# Designing a minibinder against an archaeal ACT domain-containing protein

The target was an ACT domain-containing protein from unclassified Euryarchaeota.

Target sequence: MKQFNVFVEDKVGELARVTEALAQSAINIRGLATDKLGEKPAVKIITDDENSTRKALTRAGLAFEESEILLIDLIDRPGEIAKVAKRVAGADVNISSVFLIGKKDTPVAMAIVADDPKKAKKLLG

Starting binder sequence: DKSRRSELIPLRISRRRFRRMVREFLEGIKEAEPDAEIELVRKEKDGNVELYVYRVRFPNGNIMIATFALTPRDDDDDSQ

In silico complex, binder last:
């Protein structure tokens, strides 16, 4: 599963430009954020159709990168998110993105992008 | 390609539950690593999007960008 990092100019309406390009291909967005404090301004996107997303972004002339995602199911109970956060903080991996997203059979999940996805899967998965 | 299936669905939780989840996550980070620096670097409400972006700097120099976005669905929003 992939996060798309879409590089955009630092302009008003950047989210709308990207979401509109995806909507033209009937792609459903499941996670969305902007990040202007990293090395490059980017719109971070998780969708339900990675192949169509790649094609739509390319057709729109948008530069992007892909990052591997680790999904962690969240138990909807007080303190369970804090337990996951403690595991994340204690893991010996660098984590560049954390999202709350919807997942089938588990209404909330945490999507994590790490610099070492295999290590992250062993420690957190 | 029929082998591709997304298990992802729209996130559907109330704003109060969403904010509680954000708080619990940040408290968990601080509890595990009291010397971590947590900064809200972006807060944005734009139509149907409520966005919170935190930067967490750990003592070893690692940086985590924790992004919490709520995109409410149409008339099926149950925010309380």
């Amino acid at each position: 599963m992939k996060q798309f990092n879409v590089f955009v100019e630092d302009k008003v309406g950047e989210l709308a430009r990207v979401t509109e390009a995806l909507a033209q291909s009937a792609i459903n967005i499941r996670g969305l954020a902007t990040d202007k404090l990293g090395e490059k301004p980017a719109v971070k996107i998780i969708t339900d159709d990675e192949n169509s997303t790649r094609k739509a972004l390319t057709r729109a002339g948008l530069a992007f990168e892909e990052s591997e995602i680790l999904l962690i199911d969240l138990i909807d109970r007080p303190g369970e998110i804090a337990k996951v956060a403690k595991r994340v903080a204690g893991a010996d991996v660098n984590i560049s993105s954390v999202f709350l997203i919807g997942k089938k059979d588990t209404p909330v999940a945490m999507a994590i992008v790490a610099d070492d996805p295999k290590k992250a899967k062993k420690l957190l998965g | 390609d029929k082998s591709r299936r997304s298990e992802l669905i729209p996130l559907r939780i109330s704003r109060r539950r969403f904010r509680r989840m954000v708080r619990e996550f940040l408290e968990g980070i601080k509890e595990a690593e009291p010397d971590a620096e947590i900064e809200l670097v972006r807060k944005e409400k734009d139509g149907n999007v409520e966005l919170y972006v935190y930067r967490v700097r750990f003592p070893n120099g690692n940086i985590m960008i924790a992004t919490f976005a709520l995109t409410p669905r149409d008339d099926d929003d149950d925010s309380q």

Nothing was measured in the lab; the structures and the effect of every replacement were computational predictions.

## The N-terminal loop and the helix

The first trial put glycine in place of Leu11, in the binder's N-terminal loop, and lysine in place of Glu24, in its helix. The pair was expected to reduce affinity greatly, so the starting design remained the parent sequence, the basis for further trials. Leu11 had rested against target Leu100, Ile101, Gly102 and Val108, and Glu24 had hydrogen-bonded to the backbone of target Gly79. Either loss could have mattered, but the variant could not be placed reliably on the target.

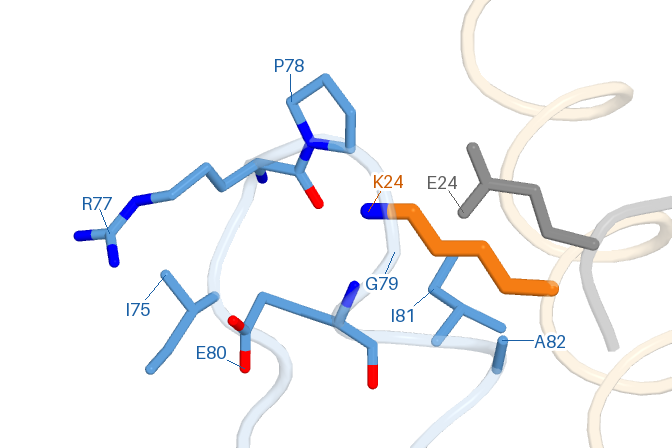
Lysine in place of Glu24 near target Pro78, Gly79 and Ile81, overlaid on the parent's pose, with the old side chain gray, the new one orange and target residues blue. Here and below, any dashes link polar atoms that lie close in one sampled model; a bond that most other predictions lack is treated as absent in the text.

Methionine in place of binder Leu11 left predicted affinity about the same and was not kept. It still lay against target Leu100 and Ile101, though no longer Gly102 or Val108, suggesting that another hydrophobic side chain could serve without copying leucine's fit.

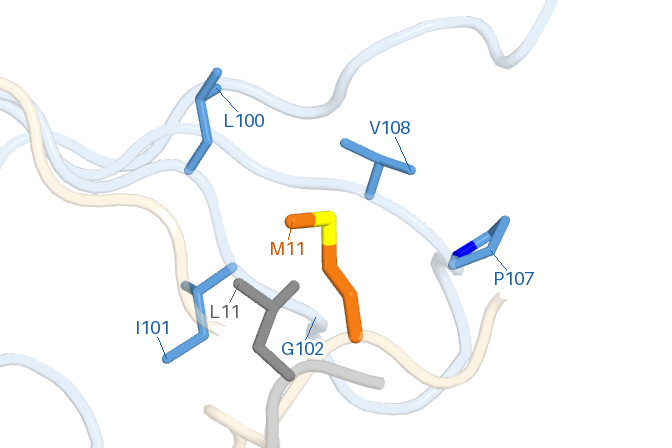
Methionine in place of Leu11, beside target Leu100, Ile101 and Val108.

## Around the third strand

Leucine in place of Met64 and isoleucine in place of Thr67, both in the binder's third strand, made little difference to expected affinity and were set aside. Leucine preserved methionine's hydrophobic contact with target Ile95 and Val98 and also reached Ser96 and Ser97. Isoleucine, branched like threonine, stayed against target Ala33 and Phe99, with backbone hydrogen bonds to Val98 and now Leu100.

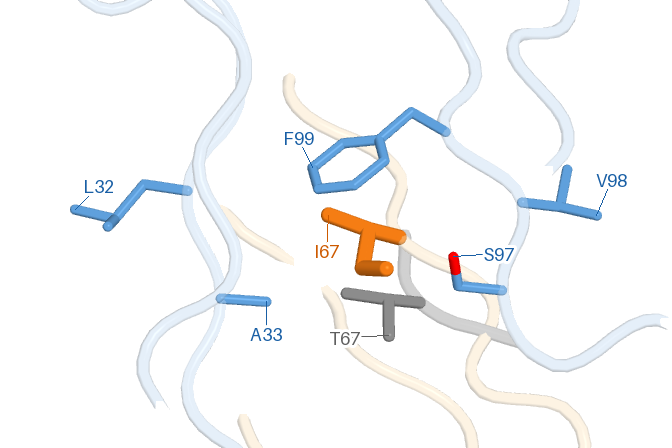
Isoleucine in place of Thr67, with target Ala33, Val98 and Phe99.

Next came tryptophan in place of both Gly28, in the binder's helix, and Met64. A large reduction in affinity was expected, and neither was kept. Gly28 had only grazed target Ala82, Ala85 and Lys86, while Met64 had fitted against target Ile95 and Val98. There may have been too little room for one or both bulky rings, although no dependable model of the complex emerged to show it.

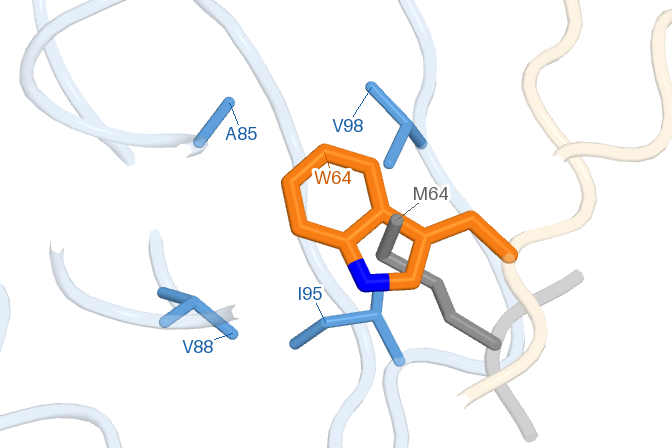
Tryptophan in place of Met64, among target Val88, Ile95 and Val98.

## Along the N-terminal loop

Histidine in place of Arg5, near the start of the binder, was expected to enhance affinity and entered the parent sequence. Arginine had found no lasting partner. Histidine settled against target Met1, Asp48 and Glu50, hydrogen-bonding to Glu50 and, backbone to backbone, to Asp48. Binder Ser3 also gained hydrogen bonds to target Glu50 and Asn51. The compact polar ring probably helped anchor a loose end of the chain.

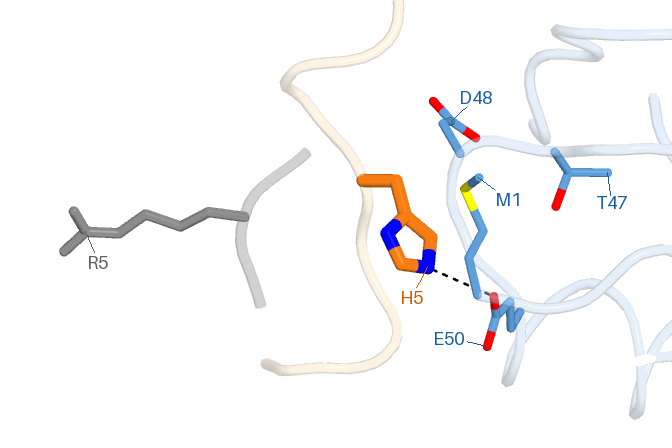
Histidine in place of Arg5 near target Met1, Asp48 and Glu50, with the old binder overlaid on the new pose.

With phenylalanine in place of both Leu8 and Ile9 in the same loop, predicted affinity held level and the parent sequence stood. Phe8 still covered target Met1, Arg30 and Ile101 but lost the backbone hydrogen bond to Arg30. Phe9 kept its backbone bond to target Gly102 while giving up the packing from Gly102 to Lys104, and binder Ser3 let go. Extra bulk apparently offered nothing here.

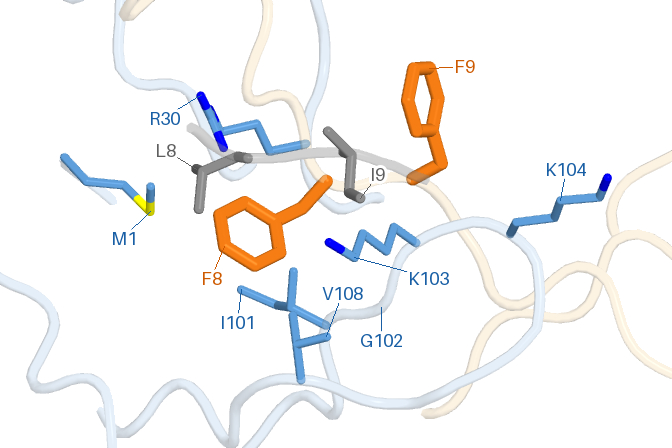
Phenylalanine in place of Leu8 and Ile9, near target Met1, Arg30, Ile101 and Gly102.

## The helix face

A trial combining lysine in place of Glu24 with valine in place of Ile29, both in the binder's helix, was expected to reduce affinity and was dropped. Glu24 had nestled against target Pro78, Gly79, Ile81 and Ala82, hydrogen-bonding to the Gly79 and Ile81 backbone; lysine retained only packing with Ile81. Val29 touched target Ala89 instead of Ala85. A carboxylate can accept hydrogen bonds from the exposed amides where a target helix begins, and lysine cannot. That could explain both results with Lys24, though it was never tested alone.

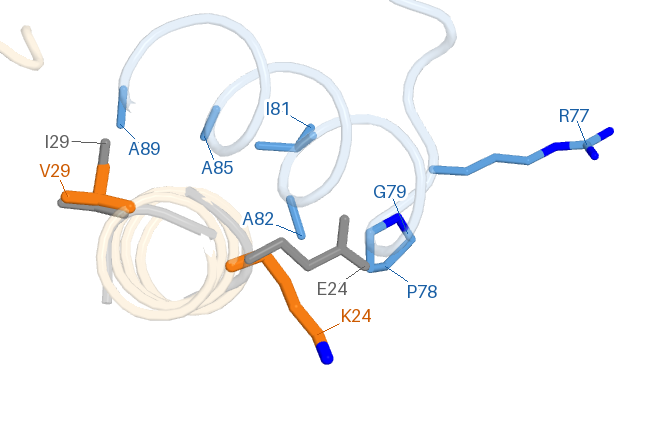
Lysine in place of Glu24 and valine in place of Ile29, facing target Gly79, Ile81, Ala85 and Ala89.

Aspartate in place of Ser6, in the binder's loop, and asparagine in place of Arg20, in its helix, had no clear effect on predicted affinity and were not adopted. Position 6 merely brushed target Lys104 either way. Asn20 gave up arginine's salt bridge to target Asp76, which therefore seemed dispensable.

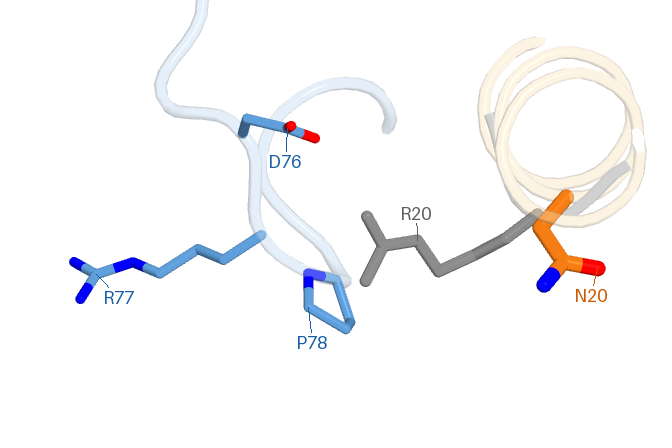
Asparagine in place of Arg20, near target Asp76, Arg77 and Pro78.

## The strand pairing and its surroundings

Tyrosine in place of Glu31, in the binder's helix, came with aspartate in place of Ile65, in its third strand. Expected affinity hardly moved, and the parent sequence stayed. Tyrosine leaned on target Lys86 without glutamate's salt bridge. Asp65 brought a negative charge close to target Asp35 but preserved the backbone hydrogen bonds to Ser96 and Val98, which may have mattered more than the side chain.

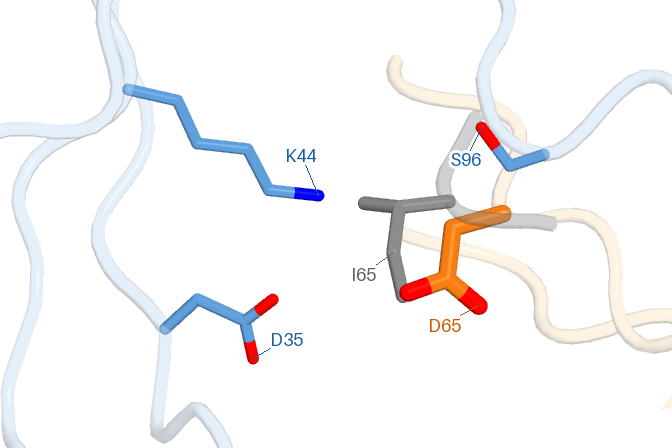
Aspartate in place of Ile65, near target Asp35, Lys44 and Ser96.

Threonine in place of Ile65 and valine in place of Thr67 were together predicted to be neutral for affinity and were not carried forward. Binder Thr65 added a hydrogen bond to target Asp35, while Val67 kept contact with target Phe99 but not Ala33. The backbone pairing with target Ser96, Val98 and Leu100 survived, as seemed reasonable for residues that favor strands.

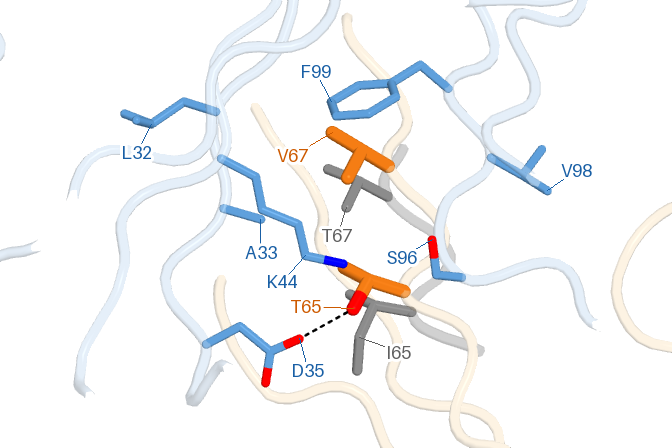
Threonine in place of Ile65 and valine in place of Thr67, alongside target Asp35, Ser96, Val98 and Phe99.

## The loop beside target Arg30 and Gly102

Glutamate in place of binder Ile9, paired with aspartate in place of Glu24, left expected affinity similar and the parent sequence unchanged. Glu9 held the backbone bond to target Gly102 but packed only against Lys104. The shorter Asp24 lost glutamate's hydrogen bonds and scarcely reached target Ile81 and Ala82. Those bonds thus seemed inessential, and any harm from lysine at this position may have come from its positive charge.

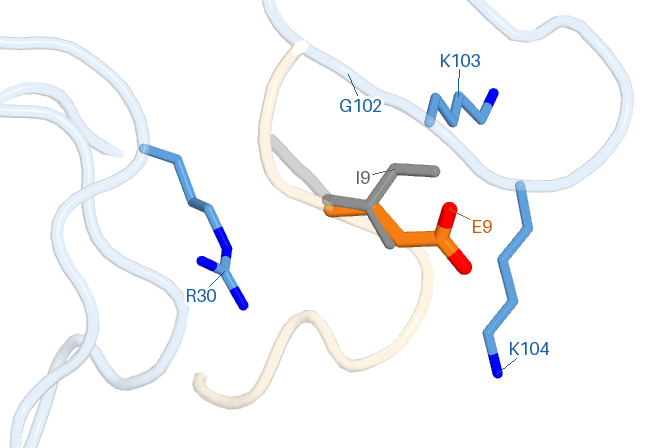
Glutamate in place of Ile9, beside target Gly102, Lys103 and Lys104.

On its own, leucine in place of binder Ile9 brought no appreciable change in predicted affinity and was passed over. It reproduced isoleucine's backbone bond to target Gly102 and its packing along Gly102, Lys103 and Lys104, so the position of the side chain's branch seemed unimportant.

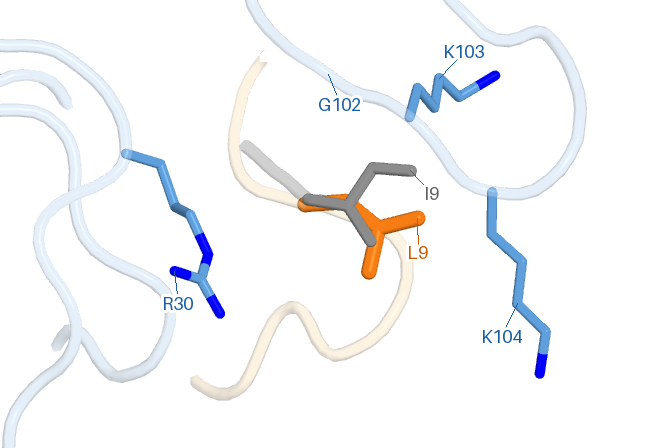
Leucine in place of Ile9, with target Arg30 and Gly102 to Lys104.

Glutamate in place of Leu8, together with lysine in place of Arg42 in the binder's first strand, was expected to reduce affinity, and both were discarded. Lys42 kept a hydrogen bond to target Thr34. Glu8, however, lost leucine's hold on target Met1, Arg30 and Ile101, and the binder shifted. Since phenylalanine had been tolerated, a charge on this largely hydrophobic patch was the likelier cause, though the trial did not separate the replacements.

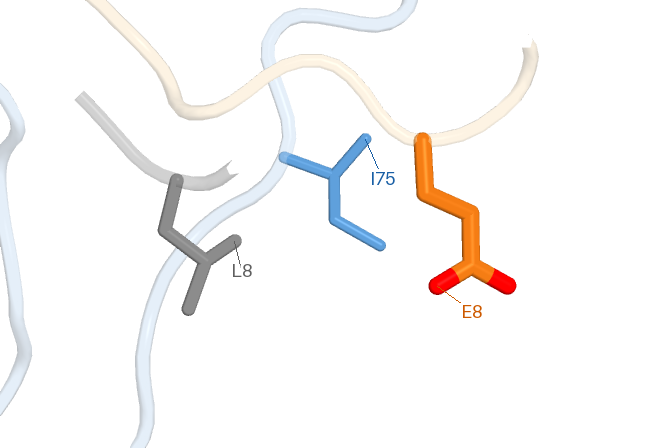
Glutamate in place of Leu8, with target Ile75 drawn and the old binder overlaid on the new pose.

## The second and third strands

The next trial placed glutamate in place of Val53, in the binder's second strand, and valine in place of Thr67. This combination was expected to enhance affinity, and both joined the parent sequence. Val53 had made no consistent contact, whereas glutamate reached target Ala33 and Thr34 and formed hydrogen bonds with Thr34, including its backbone. Val67 preserved threonine's backbone bonds and its packing against target Ala33 and Phe99. The new polar contacts were a plausible source of the gain, but Glu53 was not tested alone.

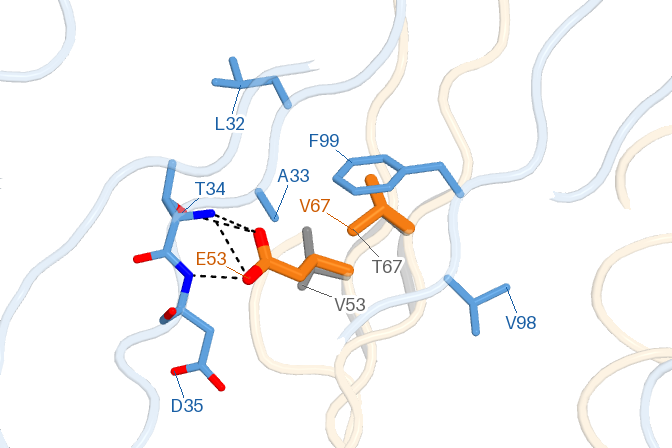
Glutamate in place of Val53 and valine in place of Thr67, near target Ala33, Thr34 and Phe99.

Glutamate in place of binder Met64 was expected to reduce affinity sharply and was rejected. Methionine had packed against target Ile95 and Val98, but glutamate only skimmed Leu37, Ile95 and Ser96. Burying a carboxylate among nonpolar groups is costly, so this single replacement, alongside the earlier tolerance of leucine, pointed to a need for a hydrophobic side chain.

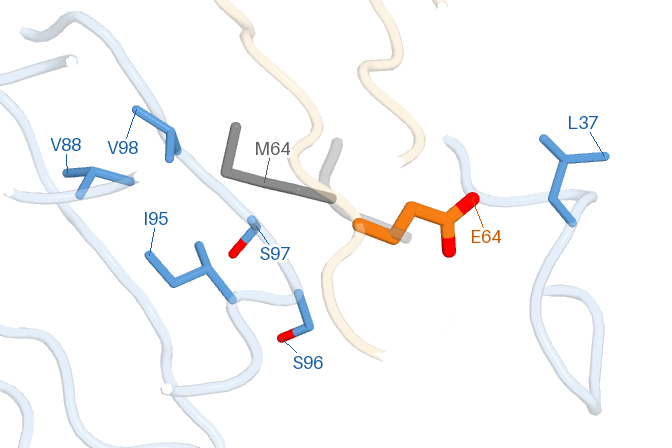
Glutamate in place of Met64, among target Leu37, Val88, Ile95 and Val98.

## The loop and the end of the helix

Valine in place of Ile9 and glycine in place of Ala32, late in the binder's helix, were expected to enhance affinity, and the parent sequence took both. Val9 made the same contacts as isoleucine, while glycine loosened alanine's contact with target Lys86 and Ala89. These local changes did not explain the gain. Elsewhere, binder Leu11 and Met21 met target Leu100, and binder Asn60 hydrogen-bonded to target Asn94, hinting at a subtle resettling.

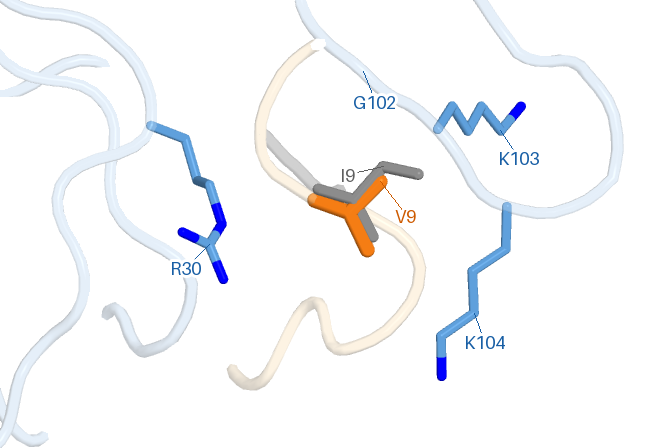
Valine in place of Ile9, beside target Gly102, Lys103 and Lys104.

For valine in place of binder Leu11, predicted affinity was essentially unchanged, so leucine stayed. Valine remained on target Leu100 and exchanged Gly102 and Val108 for Ile101. As with methionine, hydrophobic character seemed to count for more than exact shape.

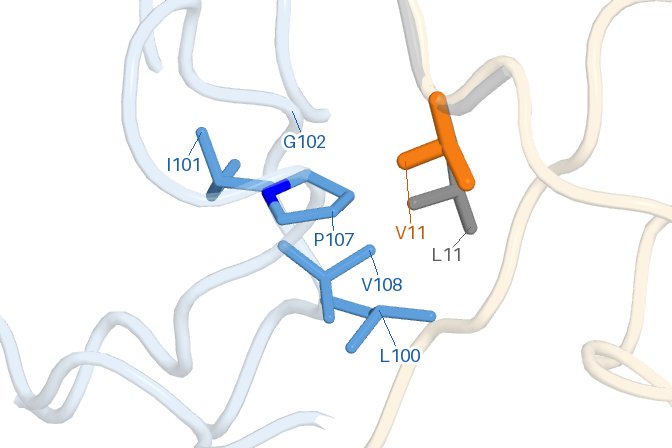
Valine in place of Leu11, near target Leu100, Ile101 and Val108.

Tyrosine in place of Arg4 and alanine in place of Val9, both in the binder's loop, gave about the same expected affinity and were not retained. Tyrosine traded a salt bridge with target Asp49 for packing across Asp48 and Asp49. Alanine packed only against target Lys103, yet kept the backbone bond to Gly102, as every residue tried there had.

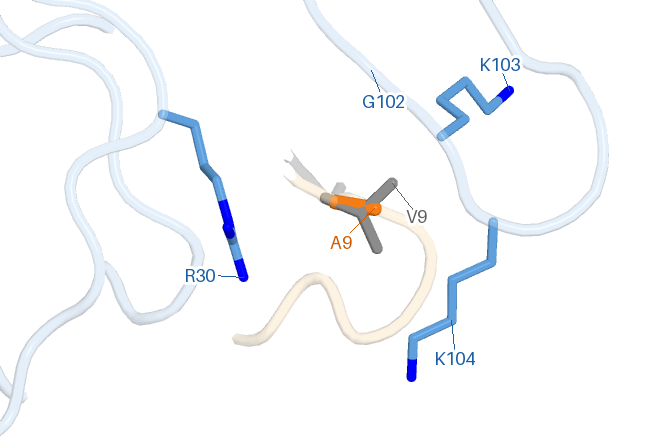
Alanine in place of Val9, with target Arg30, Gly102 and Lys103.

## The binder's sheet

Proline in place of Phe58, in the binder's second strand, accompanied tryptophan in place of Val67. Affinity was expected to fall steeply, and the parent sequence was retained. Pro58 lost phenylalanine's contact with target Ala89. Trp67 touched target Leu100 but lost the packing with Ala33 and Phe99 and the backbone bonds to Val98 and Leu100. Proline may have disrupted the sheet, tryptophan may have pried the paired strands apart, or both.

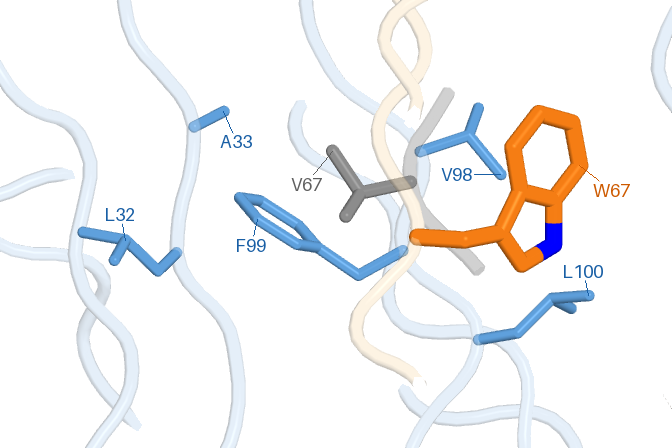
Tryptophan in place of Val67, near target Ala33, Val98, Phe99 and Leu100.

## The whole interface

The best design carried histidine in place of Arg5, valine in place of Ile9, glycine in place of Ala32, glutamate in place of Val53 and valine in place of Thr67. Its interface was modelled with confidence, and together the replacements were expected to enhance affinity greatly over the start.

Final binder sequence: DKSRHSELVPLRISRRRFRRMVREFLEGIKEGEPDAEIELVRKEKDGNVELYEYRVRFPNGNIMIAVFALTPRDDDDDSQ

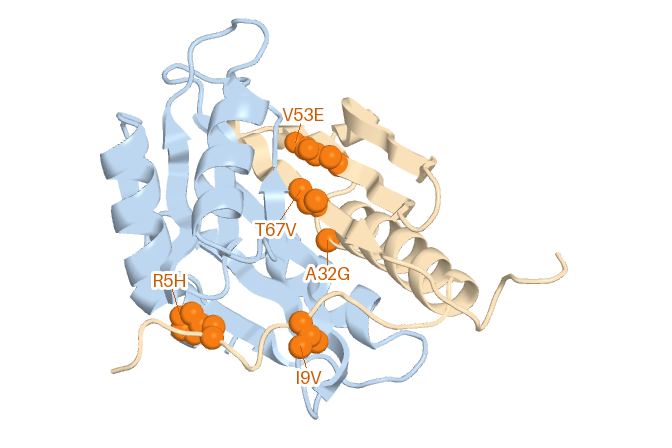
The whole final complex, with the target pale blue, the binder pale orange and side chains that differ from the start as orange spheres.

The predictions favored a binder whose third strand paired, through the backbone at positions 65 and 67, with target Ser96, Val98 and Leu100. Beside that pairing they preferred methionine or leucine at binder position 64 and a modest branched residue at 67. Hydrophobic side chains suited binder positions 8 and 11, while positions 9 and 65 accepted varied chemistry. Binder Met21, Phe25 and Phe68 supplied further nonpolar contact but were never varied.

Around this core, the predictions favored polar anchors: binder His5 by target Asp48 and Glu50, an acidic residue at binder position 24 near target Gly79, and binder Glu53 by target Thr34. Glu53 was favored in company with Val67, and binder Val9 and Gly32 likewise only as a pair.

The clearest thing to avoid was a negative charge at binder position 64. Paired trials also cast doubt on glutamate at 8, glycine at 11, lysine at 24, proline at 58 and tryptophan at 28, 64 or 67.